# A Nanobody on the N-Terminal Face of a DUF6916 Domain Protein

## The target and its site

The target is a DUF6916 domain-containing protein from the bacterium *Skermanella*; "DUF" marks a domain of unknown function. The binder is a nanobody, a single antibody domain that reaches its target mainly through three loops, CDR1, CDR2 and CDR3. Every structure and every binding effect described here was computed; none was measured in a laboratory.

Target sequence: MTDASPDLLVTENFTPLIGQQFSIIHPEVPAEFTLRLTSTYDPSKGASHPKFRKPLTLLFRGPAEPLLLEGAYDIQTEGFGPVRLHIVPTQTPDREENGMGYHICIN

Starting nanobody: QVQLQESGGGLVQPGGSLRLSCAASGSTSGILVMGWYRQAPGKQRELVAAIAIGGNTNYADSVKGRFTISRDNAKNTVYLQMNSLKPEDTAVYYCTAIDLRELIMYWGQGTQVTVSS

A model of the two together, with the target as the first chain:
Amino acid sequence: MTDASPDLLVTENFTPLIGQQFSIIHPEVPAEFTLRLTSTYDPSKGASHPKFRKPLTLLFRGPAEPLLLEGAYDIQTEGFGPVRLHIVPTQTPDREENGMGYHICIN
Amino acid sequence: QVQLQESGGGLVQPGGSLRLSCAASGSTSGILVMGWYRQAPGKQRELVAAIAIGGNTNYADSVKGRFTISRDNAKNTVYLQMNSLKPEDTAVYYCTAIDLRELIMYWGQGTQVTVSS
């Protein structure tokens, strides 16, 4: 029996997923709309409690248009999903050049 | 719930090879990354290799060029081909799977790999 759960949810666990694309199953979202994972952010830096949950933020880019509104969506890719996640658009000053930014915060 | 079953461990001489297998069963549709950790006596466990659903891999520096992780999506199974084994590779090897829905990692029971002359 080992206590591995909190230590396994750091950025290193997600390195092989950078660049992975996911589609969205939603009647109002085009089938070709995809989100590409670009990075992760670990807001739990400095936490000291040995039994704590580390919330991670997964950062994505999608097409510059259309805008996906904040909400719960089923995401999938081959062999994964559907999994329902809460998706939030972010301020994206370079939207026209690099697509619209989104994040998924997981409690 | 996800269950992980490892196989393929054992005793091997330095320079030899072993192939570990890990089959995932249960509620596997949320698994995004599978991989292997290892823990030698008196040491912290460390990541050995990971493979994402899209096929991209990540390896610890100490095993690059000697170990290869691969997956068979149809069987929900990952493999670790371990070549050019060294005594410092001696450890219990644990299969792992990351479930995105709850951001938890599932662990197998572990399989012993011993590299000794």

Residues are numbered sequentially along each chain as shown.

The site gathers several parts of the target: the N-terminal stretch around D3, A4 and S5, the helical residues from L8 to L17, the loop from T77 to P82, and the strand residues F22, V83, L85 and I106. Much of this surface is greasy, but polar groups and exposed backbone run through it.

In the starting model, the binder's CDR1 and CDR2 covered P16, L17 and the 77–81 loop. CDR3 lay across L8, L9, F80, L85 and I106. The binder's framework residue Y37 added a hydrogen bond to the target's N13. This was the first working design.

## CDR2 beside the helix and the 77–80 loop

Trial 1 made the substitution I53->A. I53, in CDR2, rested its branched hydrophobic side chain against the target's Q20, T77 and G79. The variant is predicted to bind worse, so the working design stayed as it was. The model gave no trustworthy placement for A53, leaving its contacts unknown. A likely reason is that alanine is too small to replace the surface isoleucine had buried.

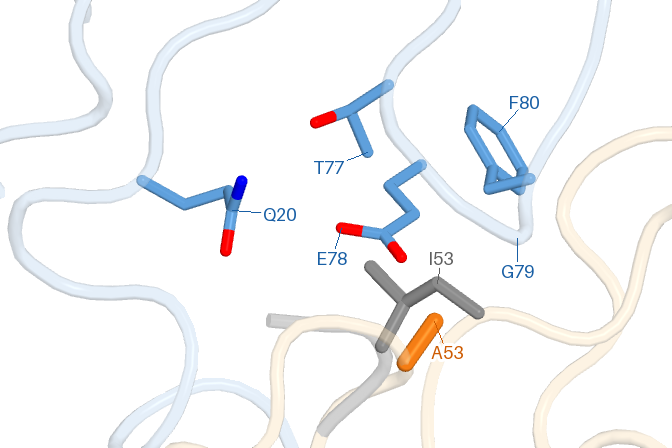
Substitution I53->A near the target's Q20, T77 and G79, with the old side chain in gray, the new one in orange and the target's residues in blue. These views use one predicted model apiece and draw its polar contacts as dashes; the text goes by what most predictions agree on, which may be fewer bonds.

Trial 2 went to the opposite extreme of size at the same position, I53->Y, again replacing the contacts with Q20, T77 and G79. The change is predicted to weaken binding, and the working design was kept. No reliable pose came with it. Tyrosine is larger, flatter and more polar than isoleucine, and may fit poorly where a compact aliphatic group had been.

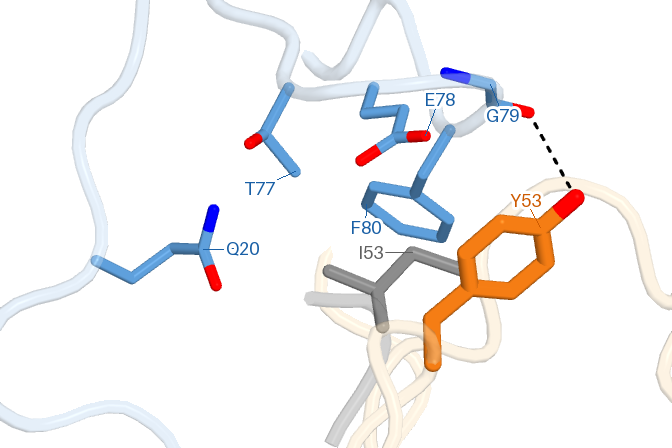
Substitution I53->Y beside the target's Q20, T77, G79 and F80.

Trial 3 combined A52->M + T57->W, both in CDR2. A52 sat against the target's P16 and L17, while T57 made only slight contact with P16. By the model, the pair is much less likely to bind, and it was not carried forward. Its interface could not be placed with confidence. Two much larger side chains may have crowded the region near P16, though the trial cannot say which did more harm.

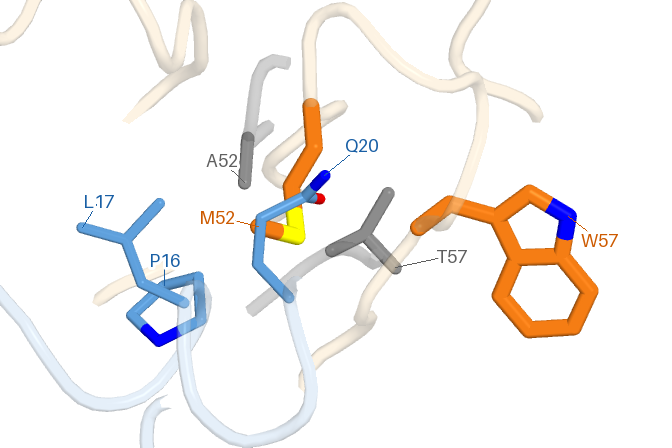
Substitutions A52->M + T57->W near the target's P16, L17 and Q20.

Trial 4 paired I31->L + I53->Y. I31, in CDR1, only grazed the target's F80; I53 still held its place against Q20, T77 and G79. This pair is expected to reduce affinity, and the working design did not change. The new contacts were again unresolved. Since I53->Y had already been unfavorable alone, the simplest reading is that leucine at 31 did not compensate for it.

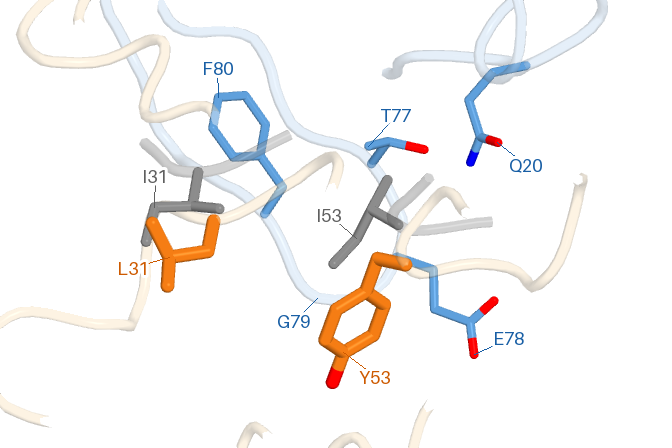
Substitutions I31->L + I53->Y around the target's Q20, T77, G79 and F80.

## CDR2 and CDR3 together

Trial 5 joined A52->S in CDR2 to L100->F in CDR3. A52 touched P16 and L17; L100 was set among the target's F80, L85 and I106, a thoroughly hydrophobic group. The double variant is predicted to bind worse than the working design, which therefore stood. With no dependable pose, the contacts do not explain the result. Serine's added polarity and phenylalanine's bulk are both plausible causes, and nothing here separates them.

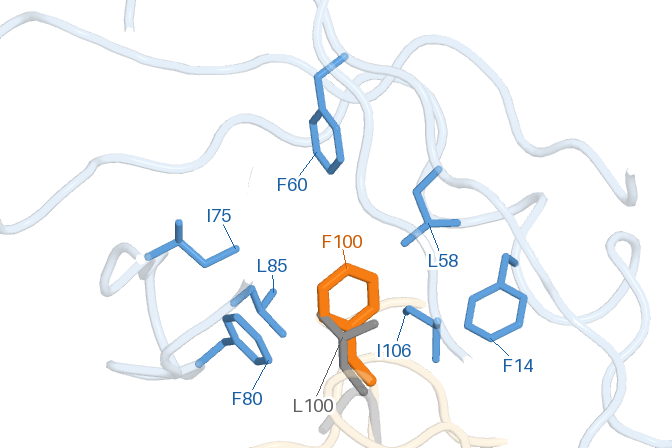
Substitution L100->F among the target's F80, L85 and I106.

Trial 6 substituted M105->Y near the end of CDR3, where methionine lay against the target's L8. The model expects a large loss of affinity, and the change was dropped. The position of Y105 was too uncertain to read contacts from. Tyrosine's rigid ring and polar hydroxyl may suit this spot less well than methionine's flexible, hydrophobic chain.

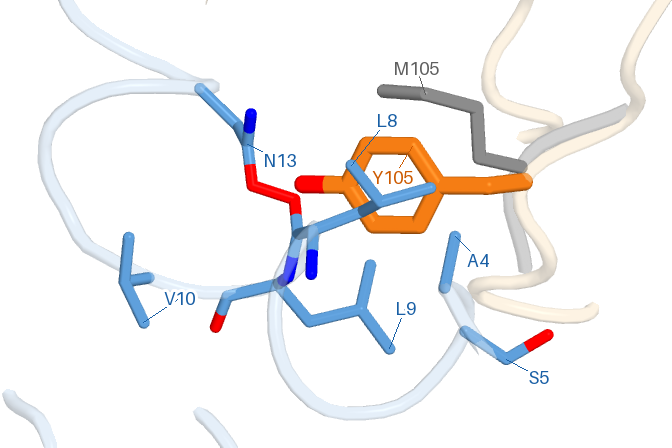
Substitution M105->Y, laid onto the earlier design's pose, near the target's S5, L8 and N13.

Trial 7 made N56->V + L100->T. The side chain of N56, in CDR2, hydrogen-bonded to the backbone of P16 and also rested on that proline; L100 filled its place by F80, L85 and I106. Together the substitutions are predicted to weaken binding severely, so neither was kept. No confident contacts were available for the pair. Valine cannot make asparagine's side-chain hydrogen bond, and threonine is smaller and more polar than leucine; either loss could contribute.

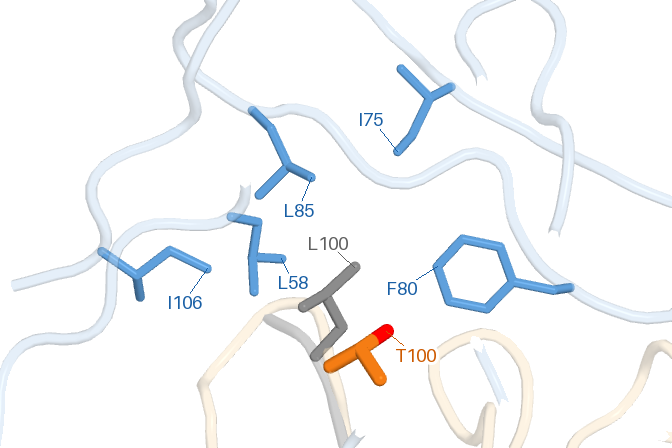
Substitution L100->T from this pair, laid onto the earlier design's pose, by the target's F80, L85 and I106.

## CDR2 over P16 and T15

Trial 8 made a single substitution, A52->V, at the residue touching P16 and L17. Affinity is expected to fall sharply, and alanine remained in the working design. The pose was again unreliable. Because valine is hydrophobic like alanine but larger, limited room is a reasonable inference.

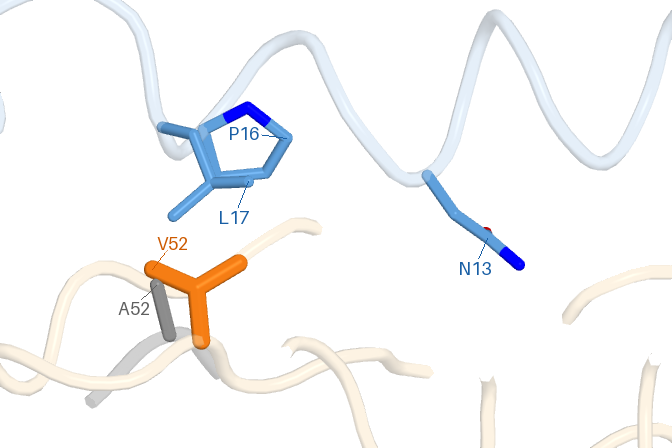
Substitution A52->V near the target's N13, P16 and L17.

Trial 9 changed N58->D, also in CDR2. Asparagine had rested against the target's T15. The aspartate variant is predicted to bind better, and it became the new working design. Yet D58 made only light contact with T15 and P16 in this model. The substitution introduces a negative charge at nearly unchanged size, but the contacts do not show why that should help.

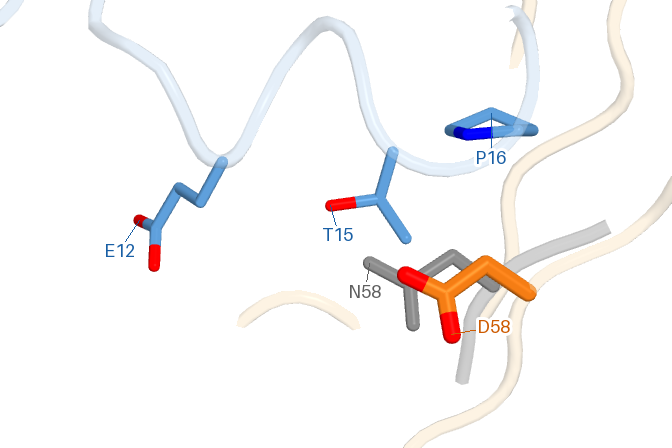
Substitution N58->D near the target's E12, T15 and P16.

## L100 and its hydrophobic surroundings

Trial 10 took L100->T alone, on the design now carrying D58. L100 still lay against F80, L85 and I106. The model rates this variant far less likely to bind, and leucine was retained. Though the new contacts could not be resolved, this trial isolates the threonine change: it is strongly unfavorable without any partner. A shorter, more polar side chain probably gives up hydrophobic burial here.

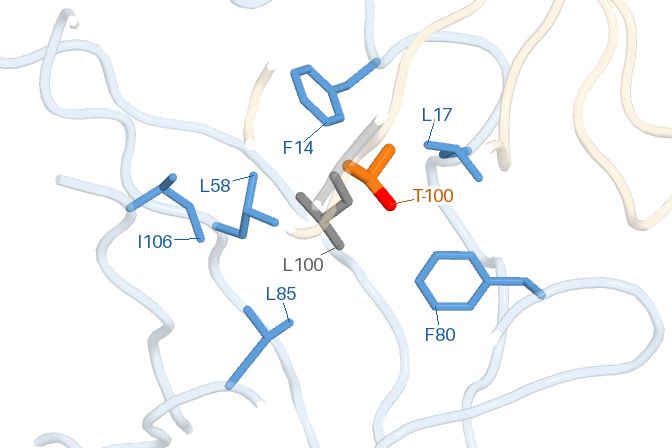
Substitution L100->T, laid onto the earlier design's pose, facing the target's F80, L85 and I106.

Trial 11 combined I31->M in CDR1 with L100->E in CDR3. I31 brushed F80, while L100 kept its three hydrophobic neighbors. Binding is predicted to weaken greatly, and the working design held. The model did not settle on a believable pose. A charged glutamate is a poor match for F80, L85 and I106, which likely matters, although the contribution of methionine was not isolated.

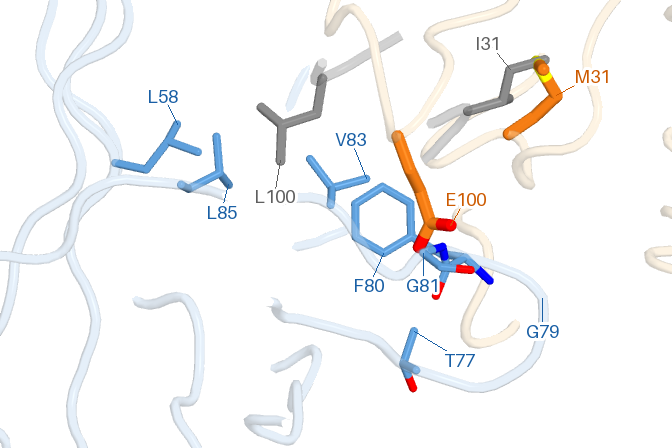
Substitutions I31->M + L100->E, laid onto the earlier design's pose, near the target's F80, V83 and L85.

## S29 and I53 near the 77–81 loop

Trial 12 made S29->Y in CDR1. S29 and the target's G81 shared a hydrogen bond between their backbones. The substitution is expected to reduce affinity by a large margin and was not adopted. No trustworthy contacts were found for Y29. The original bond did not depend on serine's side chain, so one possibility is that tyrosine's bulk disturbed the close approach of the two backbones.

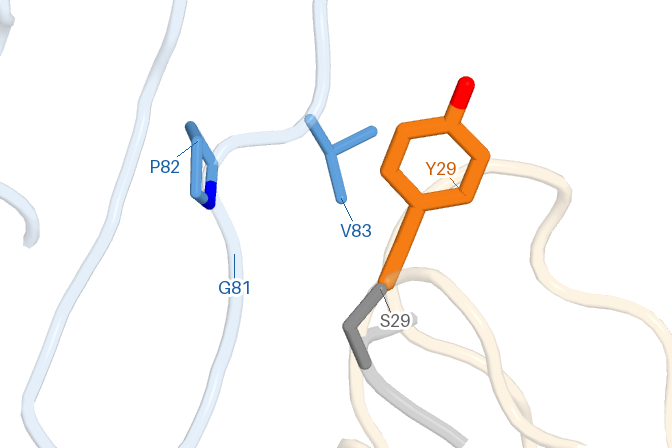
Substitution S29->Y, laid onto the earlier design's pose, near the target's G81, P82 and V83.

Trial 13 returned to CDR2 with I53->V. In the working design, I53 touched Q20, T77, G79 and F80. Predicted binding was essentially unchanged, and isoleucine was kept. V53 retained contact with F80 but no longer rested on the other three. Valine is slightly smaller yet still branched and hydrophobic, which may be enough to preserve the local fit.

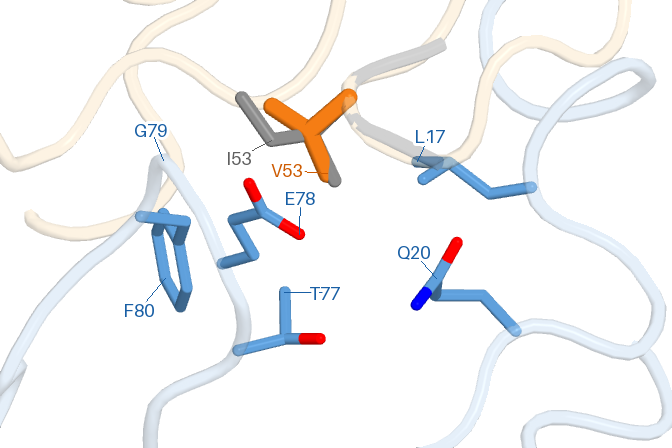
Substitution I53->V beside the target's Q20, T77, G79 and F80.

## CDR3 along the N-terminal stretch

Trial 14 made I104->V in CDR3, where isoleucine only skimmed the target's L9. The variant is more likely to bind, by the model, and replaced the working design. V104 settled against A4, and the neighboring M105 regained contact with L8, while L100 lost its contact with I106. A slightly smaller hydrophobic side chain may sit better beside the small A4.

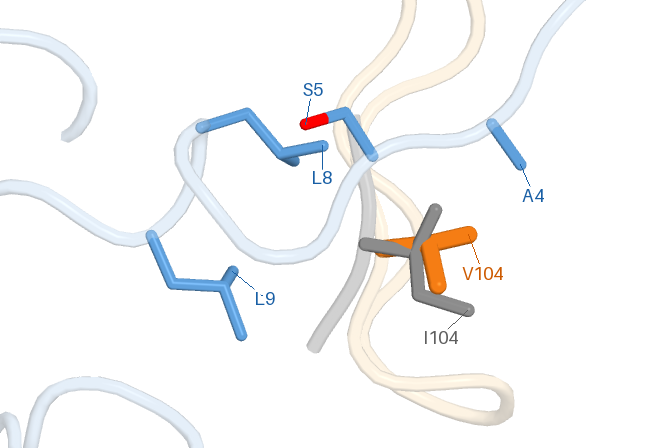
Substitution I104->V near the target's A4, S5, L8 and L9.

Trial 15 made a similarly small trim, I98->V, at a CDR3 residue resting on N13. This time the predicted loss was large, and the working design was unchanged. V98 still touched N13 and added F14, and N56 gained a hydrogen bond to the backbone of P16. However, hydrogen bonds made by L4 to T2, by R101 to the backbone of P82, and between the backbones of M105 and S5 all disappeared. Those losses fit the weaker prediction better than the local contacts do.

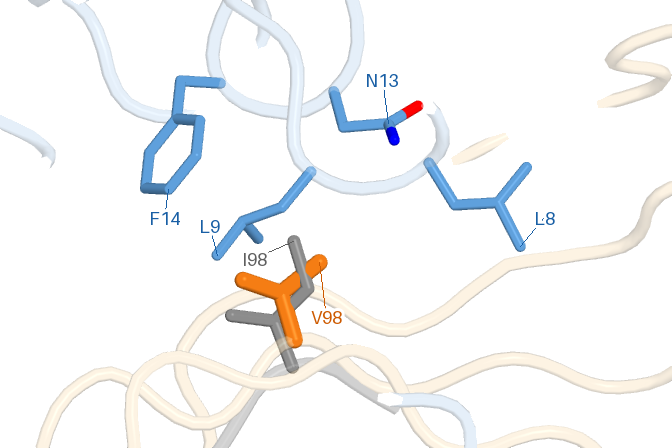
Substitution I98->V near the target's L8, L9, N13 and F14.

Trial 16 paired N56->V + V104->N. N56 rested on P16, and V104 on A4. The combination is predicted to bind far worse and was set aside. V56 kept its contact with P16, but N104 only grazed D7 and L9. I53 gained F80 and L103 gained L9, while hydrogen bonds from L4 to T2 and from the backbone of L103 to the target's R53 were lost, as was D58's contact with T15. Polar asparagine in place of hydrophobic valine may be part of the cause, but the pair does not isolate it.

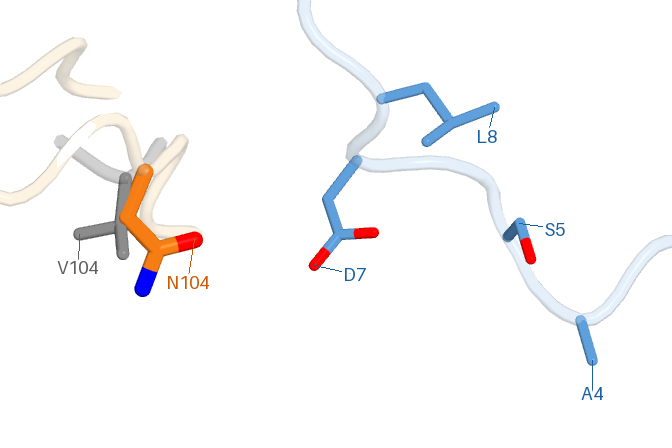
Substitution V104->N near the target's A4, S5, D7 and L8.

Trial 17 combined N56->G + L103->S. N56 lay on P16; L103 contacted I106 and made its backbone hydrogen bond to R53. The pair is predicted to strengthen binding and became the working design. G56 merely grazed P16, and S103 made only light contact with P6, L9, I106 and N107. Elsewhere, V33 gained P16, L100 regained I106 and V104 reached P6. The smaller residues may have let their neighbors settle closer, but their separate effects are unknown.

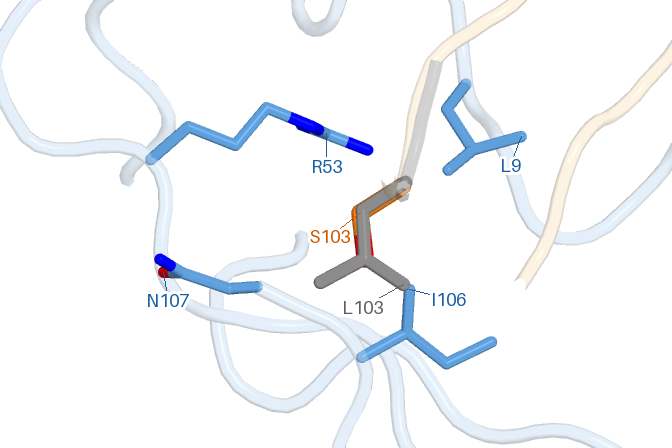
Substitution L103->S near the target's L9, R53, I106 and N107.

## The resulting complex

The best design overall was the product of Trial 17, carrying N56->G, N58->D, L103->S and I104->V. It is predicted to bind far better than the starting nanobody, with a confidently modeled interface.

Final nanobody: QVQLQESGGGLVQPGGSLRLSCAASGSTSGILVMGWYRQAPGKQRELVAAIAIGGGTDYADSVKGRFTISRDNAKNTVYLQMNSLKPEDTAVYYCTAIDLRESVMYWGQGTQVTVSS

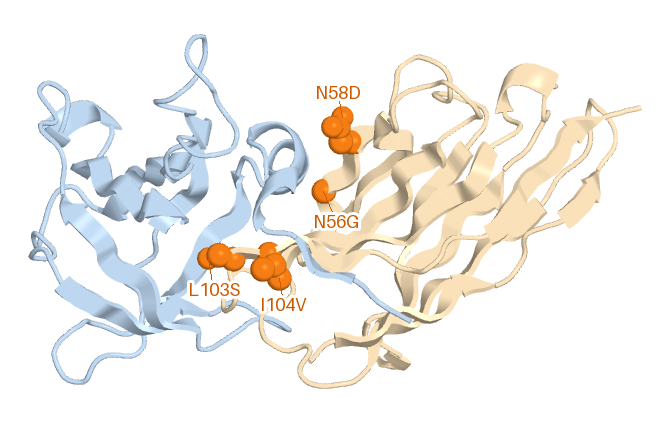
The whole final complex, with the target in pale blue, the binder in pale orange, and the side chains that differ from the start shown as orange spheres.

## What this target wants from a binder

The predictions favor a hydrophobic core with close-fitting edges. In CDR3, L100 belongs among F80, L85 and I106: threonine alone was strongly unfavorable, and phenylalanine and glutamate appeared only in losing pairs. Isoleucine is favored at 98, where even valine was costly. At 104, valine surpassed isoleucine, while asparagine fared badly in a pair. Methionine is favored over tyrosine at 105, the only alternative tried there.

In CDR2, position 52 favors small alanine over valine; serine and methionine also lost, but in combinations. Position 53 suits a branched aliphatic residue, with isoleucine and valine about equal and alanine and tyrosine worse. Aspartate is favored at 58, for reasons the contacts leave open. Glycine at 56 and serine at 103 are favored as a pair, not as proven individual improvements. In CDR1, serine at 29 is preferable to tyrosine where the backbone meets G81.

The predictions therefore advise against adding bulk at 29 or 52, and against placing polar or charged groups at 100. They also show that contact counting has limits: two light-touching residues arrived with a predicted gain, while a valine that kept its local contacts at 98 came with a large predicted loss.